Q: How can a nanobody grip a surface where oily side chains, which favor burial, lie among charged ones, which favor water? That is the problem at this site on bacterial thymidylate synthase.

The target sequence is: MQITHLLEYTSRTQLRQWLAENHQTAKECWVTVNRSKQPRTDCIPYVEAVEEALCFGWIDSTVKRLPDGRCAQRLSPRRKSSHWTDLNLQRCRSLAERGLMTEAGWQAMPE

The starting nanobody is: QVQLVESGGGLVQPGRSLRLSCAASGYKSGVRYNAWYRQAPGKQRELVASIFKKKFEYYADSVKGRFTISRDNGKNTVYLQMNSLKPEDTAVYYCNVNARRYWGQGTQVTVSS

Structure prediction before any mutation:
């Protein structure tokens, strides 16, 4: 799977803006994330990228390691029949309580 | 248009119970997440309880074991059963649907001797 559109963002706010504009029309994105224990300022913490994806009915999948220690995280629209882990359901509950969920995120949730 | 109506508040003595209701309509995505907040005079609105997917219930530590949130599957109505009420529970109670920034008038709960 090739990285097609790498979003080299440093804050979740940038990713949120991209998702707000593109979540209905784009098939995927790749975003630079930090999956390590050591803090980084040149990319988004992995969990924050997953959270923004969930807010718009998207999900994380494939990850590729970059030479500089960051990861390229694939995000794509969640299918209606997709499996929901308890962890992602708990993330959605927390996001709702923080006022971050969008209508698209709610529409992607199971009944 | 979205509508949110809270009811069931009142004046009660400590140790008594009240059951709050919230009727909601006009939500295009349906009602998926319900929450009760409360606001005491001079304080910020705080989350009291929430329910998601009939299964994931949250309660603030101050109300755990005393309050129960529930939802009527056949109606867009959410409930808060408040048992063993304390003076500290005195507040205006608001329901919230799908975490939207839309609030009704709330329902006053007063617990005093």
């Amino acid at each position: 799977m090739q990285i097609t559109h790498l979003l080299e963002y440093t804050s979740r706010t940038q990713l949120r803006q991209w998702l707000a504009e593109n979540h209905q029309t784009a098939k995927e994105c790749w975003v630079t994330v930090n999956r390590s224990k050591q803090p980084r300022t040149d990319c988004i913490p992995y969990v924050e990228a997953v959270e923004e994806a969930l807010c718009f009915g998207w999900i994380d999948s494939t990850v590729k390691r970059l030479p500089d220690g960051r990861c390229a995280q694939r995000l794509s629209p969640r299918r209606k029949s997709s499996h929901w882990t308890d962890l992602n359901l708990q993330r959605c509950r927390s996001l709702a309580e923080r006022g971050l969920m969008t209508e698209a995120g709610w529409q992607a949730m199971p009944e | 248009q979205v509508q949110l109506v809270e009811s069931g508040g009142g004046l009660v003595q400590p140790g008594r119970s009240l059951r709050l209701s919230c009727a909601a309509s006009g939500y295009k995505s349906g009602v998926r997440y319900n929450a009760w907040y409360r606001q005491a005079p001079g304080k910020q609105r705080e989350l009291v309880a929430s329910i998601f997917k009939k299964k994931f219930e949250y309660y603030a530590d101050s109300v755990k074991g005393r309050f129960t949130i529930s939802r009527d599957n056949g109606k867009n109505t959410v409930y808060l059963q408040m048992n063993s009420l304390k003076p500290e529970d005195t507040a205006v109670y608001y329901c919230n649907v799908n975490a939207r920034r839309y609030w009704g008038q709330g329902t006053q709960v007063t617990v005093s001797s």

A: It generally has to cover the nonpolar atoms while leaving the charges paired or wet. Every structure and binding effect discussed here is computed, not measured. Numbering runs sequentially along each chain, without an antibody scheme.

Q: The first design changes the binder's Y to H at position 33 in CDR1 and, in CDR2, S to Y at 50, F to E at 56 and Y to N at 58. What happens?

A: Predicted affinity decreases. Neither this design nor the start has a reliable placement on the target, so contacts cannot explain it. The start remains the parent sequence.

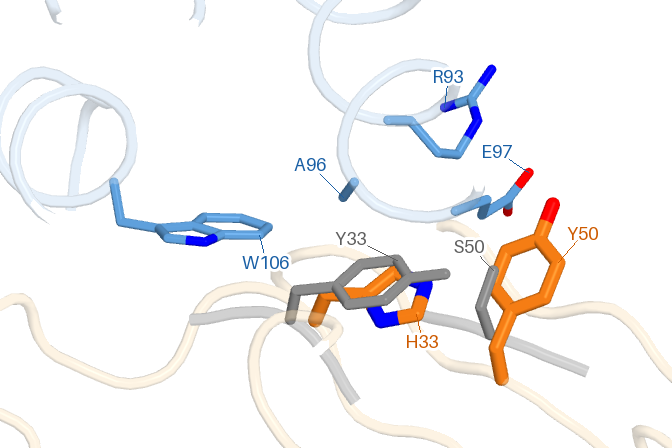
Y to H at 33 and S to Y at 50, with old side chains gray, new ones orange, and target R93, A96, E97 and W106 blue. Here and below, any dashes link polar atoms that lie close in one sampled model; only those that persist from model to model count as bonds in the text.

Q: What about Y to V at position 33, S to A at 50, F to I at 52 and, in CDR3, N to R at 98?

A: This design is predicted to bind more weakly. Two aromatic rings give way to smaller branched groups, with no settled binding geometry before or after.

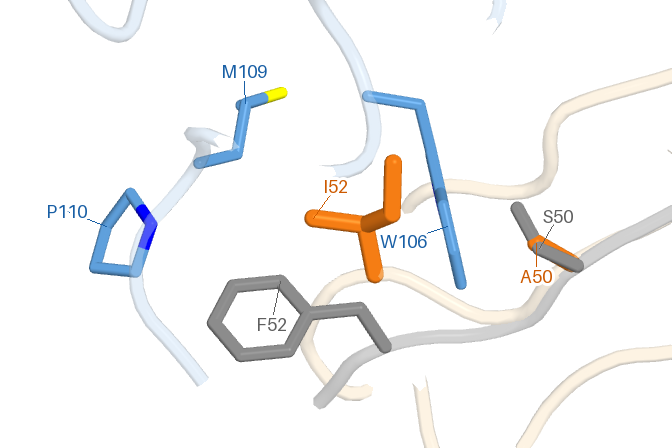
F to I at 52 and S to A at 50, superposed near target W106, M109 and P110.

Q: And S to R at position 29 in CDR1, Y to L at 33, S to W at 50 and N to D at 98?

A: The modelled interaction gets weaker. The binder gains charges and a bulky ring, but where they would meet the target is uncertain.

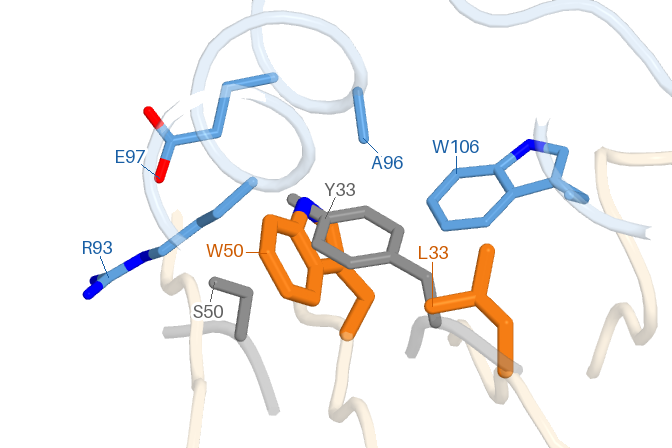
Y to L at 33 and S to W at 50, beside target R93, A96, E97 and W106.

Q: What does S to E at position 29 do alone?

A: Predicted affinity stays about the same. The added negative charge leaves the placement unresolved and is not kept.

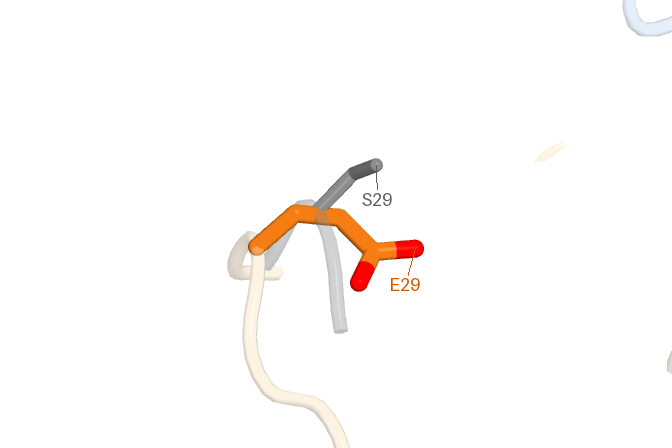
S to E at 29, superposed, with no target residue near enough to draw.

Q: How about S to A at position 50, F to T at 56, Y to W at 58 and, in CDR3, A to E at 99?

A: It is expected to be a weaker binder. Without a dependable model of the complex, the loss cannot be traced to any contact.

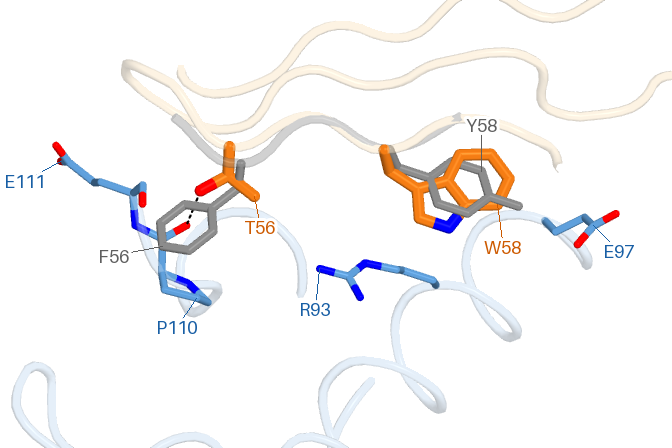
F to T at 56 and Y to W at 58, superposed near target R93, E97, P110 and E111.

Q: What follows from S to T at position 29, Y to D at 33, F to V at 52 and F to Y at 56?

A: The design is predicted to bind worse. Its loops are more polar, and it still finds no definite seat on the target.

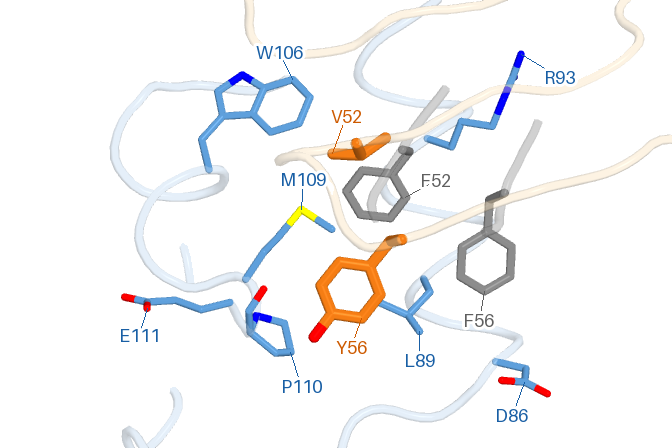
F to V at 52 and F to Y at 56, with target residues including L89, R93 and W106.

Q: And R to K at position 32, Y to S at 33, F to M at 56 and R to F at 100?

A: Predicted affinity decreases. These changes span all three CDRs but yield no trustworthy contacts to interpret. The parent sequence is still the start.

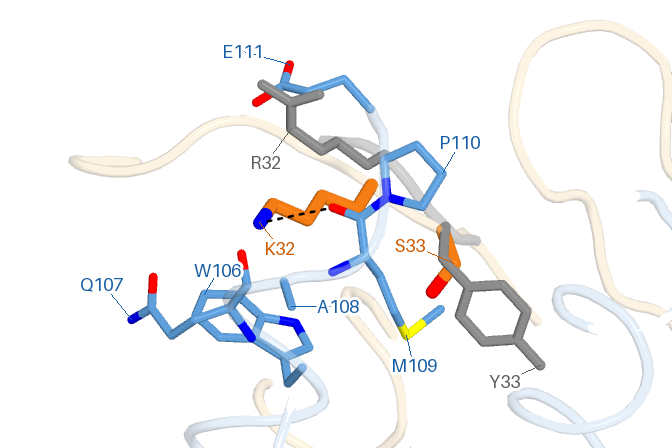
R to K at 32 and Y to S at 33, superposed near target W106 through E111.

Q: What about V to R at position 31, Y to L at 33, K to P at 53 and Y to S at 58?

A: This design is predicted to bind far more tightly and becomes the parent sequence. A defined interface appears. In CDR1, binder R31 lies against target M109 and E111, forming a hydrogen bond to the M109 backbone and a salt bridge with E111. Binder L33 nestles against A96, E97 and W106 on the target's helices.

In CDR2, P53 rests on target loop residues M109 and P110, while binder S58 makes no lasting contact. Arginine plausibly suits the acidic chain end, and leucine and proline can cover nonpolar surface without burying a charge. The changes arrive together, though, so none earns sole credit, and L33 also appears in an earlier design predicted to bind worse.

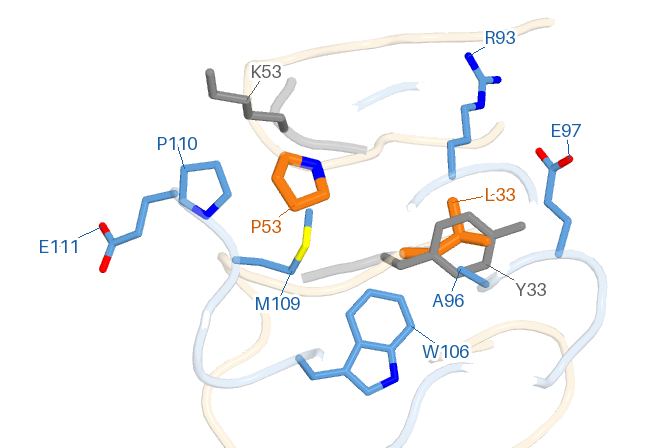
Y to L at 33 and K to P at 53, with target residues including A96, W106, M109 and P110.

Q: From there, what about L to S at position 33, S to R at 50, F to W at 52 and P to R at 53?

A: Predicted affinity decreases sharply, so the parent sequence stays. The defined placement is lost. In the parent, binder F52 sits against target C92, R93, W106 and M109, with L33 and P53 covering adjoining surface and S50 making no stable contact. Polar replacements and a larger ring may disrupt that nonpolar fit.

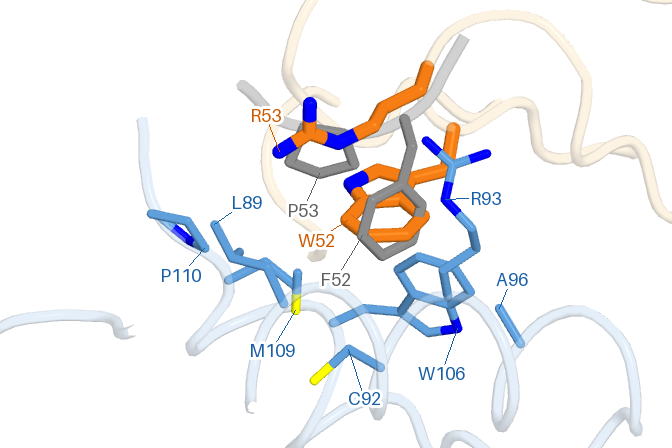
F to W at 52 and P to R at 53, near target C92, R93, W106, M109 and P110.

Q: What does K to R at position 54, in CDR2, do alone?

A: The modelled interaction gets stronger, and R54 is carried forward. Both residues touch target P110 and form a backbone-to-backbone hydrogen bond with E111. Lysine also touches target L89, which arginine does not in this model. The gain belongs to this change, but the contacts do not explain it.

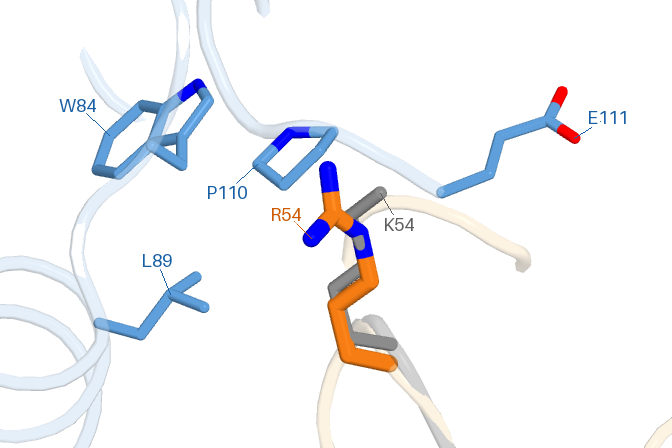
K to R at 54, beside target W84, L89, P110 and E111.

Q: And S to I at position 29, G to S at 30, F to L at 56 and E to I at 57?

A: The design is predicted to bind better and becomes the parent sequence. Position 29 still has no steady contact, and S30 loses glycine's faint touch on target P110 and E111. Binder L56 grazes target L89 and R93, as phenylalanine does, plus Q90, while position 57 only brushes R93 either way. Elsewhere, binder Y27 gains packing and a hydrogen bond with target E103. The benefit may therefore be indirect, perhaps through a shift in CDR1.

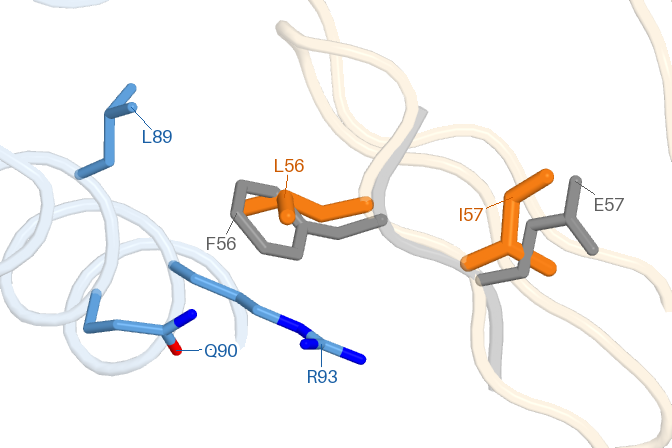
F to L at 56 and E to I at 57, near target L89, Q90 and R93.

Q: How about S to G at position 50, F to V at 52, P to E at 53 and R to F at 54?

A: It is expected to be a much weaker binder and is set aside. The complex no longer has a clear arrangement. In the parent sequence, S50 merely skims target R93, while R54 now reaches L89 as well as P110. Valine probably cannot span the surface that F52 covers, and glutamate puts a charge where P53 meets nonpolar side chains, close to the target's acidic E111.

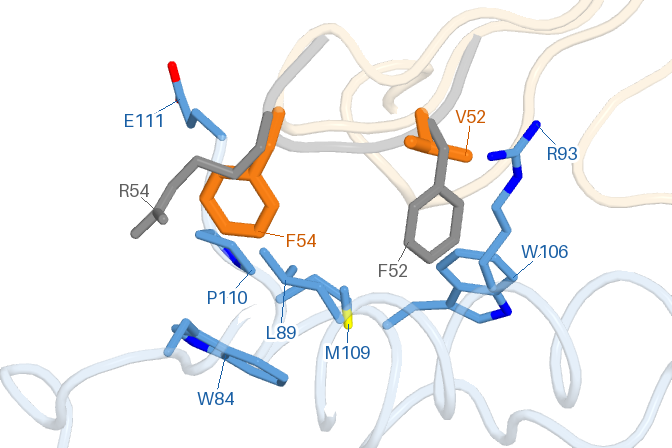
F to V at 52 and R to F at 54, superposed near target L89, W106, M109 and P110.

Q: What comes of Y to D at position 27, L to Y at 33, F to L at 52 and N to Q at 98?

A: Predicted affinity decreases, and the parent sequence stands. Binder D27 replaces a hydrogen bond to target E103 with a nearby like charge. L52 keeps target C92 and R93 but loses W106 and M109, and binder R54 loses its backbone bond to E111.

Binder Q98 preserves contact with target W106, and there are gains: Y33 adds target R93 and a hydrogen bond to E97, L56 settles against L89 and Q90, and A99 meets A96. Repulsion and the lost contacts seem to outweigh them.

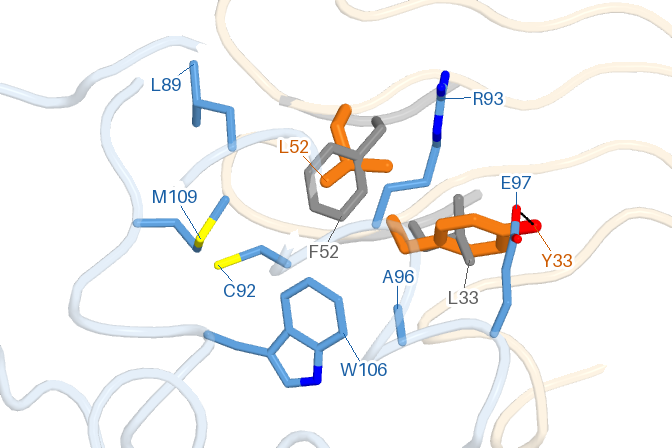
F to L at 52 and L to Y at 33, near target C92, R93, E97, W106 and M109.

Q: And R to L at position 31, L to H at 33, F to L at 52 and S to M at 58?

A: The modelled interaction gets far weaker, so nothing is kept. The placement becomes uncertain. Leucine cannot reproduce binder R31's salt bridge or side-chain hydrogen bond, and the changes at 33 and 52 may loosen the fit around target W106. The parent's S58 has only a glancing contact with target R93 to lose.

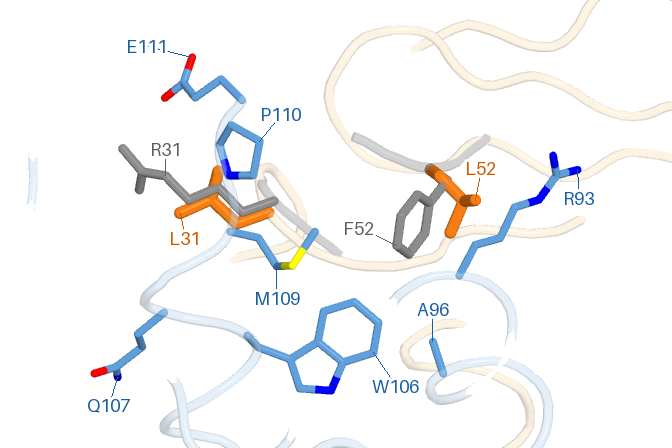
F to L at 52 and R to L at 31, superposed near target W106, M109 and E111.

Q: What about L to F at position 33, F to W at 52, R to Y at 54 and L to V at 56?

A: This design is predicted to bind far worse and is dropped. Binder F33 retains target W106 but loses A96 and E97, and W52 trades M109 for A96. Y54 keeps arginine's contacts and adds target W84, but V56 loses its light contacts and binder A99 leaves E97. The larger rings may fit the helical surface poorly, though no change is isolated.

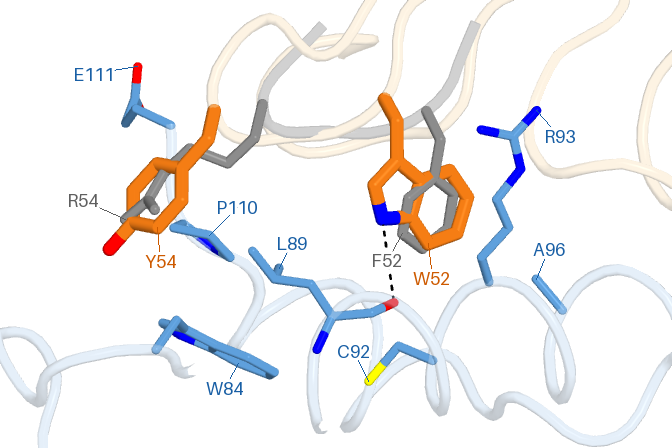
F to W at 52 and R to Y at 54, near target W84, L89, C92, R93 and P110.

Q: What does N to V at position 34, in CDR1, do alone?

A: Predicted affinity is essentially unchanged, and the parent sequence keeps N34. Neither residue steadily touches the target. Binder S30 gains contact with target E111, while the packing of Y27 against E103 and of A99 against E97 is lost.

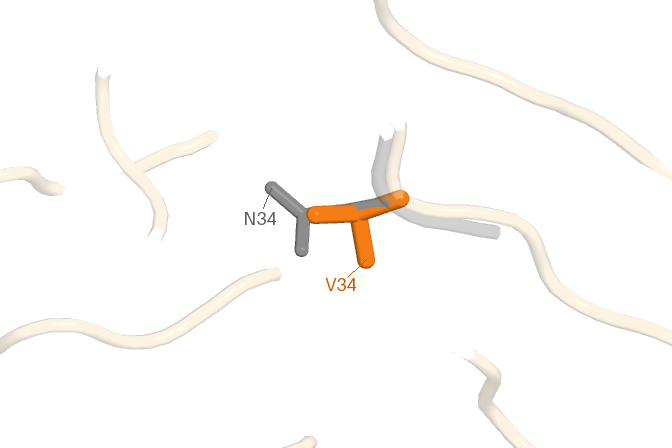
N to V at 34, with no target residue near enough to draw.

Q: Which design is best overall?

A: It carries I29, S30, R31, L33, P53, R54, L56, I57 and S58. It is predicted to bind far more tightly than the start, through a confidently modelled interface.

Its sequence is: QVQLVESGGGLVQPGRSLRLSCAASGYKISRRLNAWYRQAPGKQRELVASIFPRKLISYADSVKGRFTISRDNGKNTVYLQMNSLKPEDTAVYYCNVNARRYWGQGTQVTVSS

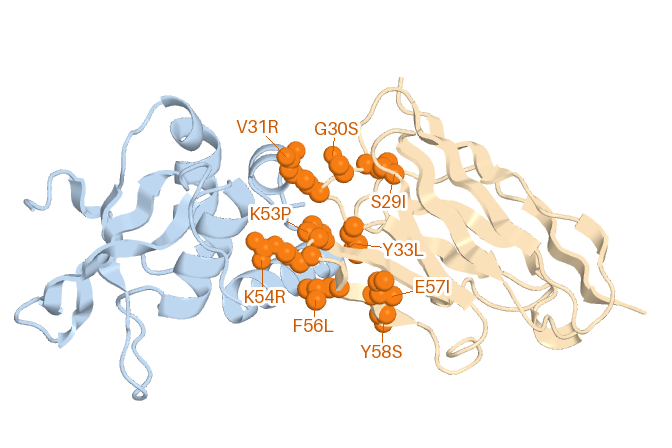
The whole complex, with the target pale blue, the binder pale orange and side chains that differ from the start as orange spheres.

Q: What does this target want from a binder?

A: The predictions favor a nonpolar center of closely matched size: leucine at 33 and phenylalanine at 52 around target W106, and proline at 53 against M109 and P110. Binder N98 and A99 add packing against W106 and E97, respectively.

Around that center, they favor partners for the target's acids and backbone. Binder R31 pairs with E111, R32 pairs with E103 and hydrogen bonds to the W106 backbone, and Y27 hydrogen bonds to E103. Arginine over lysine at 54 is the only gain isolated to one change.

They disfavor acidic residues at 27 or 53, loss of arginine at 31, polar or aromatic replacements for L33, and either shrinking or enlarging F52. These cautions are inferences, since each comes from designs with several changes at once.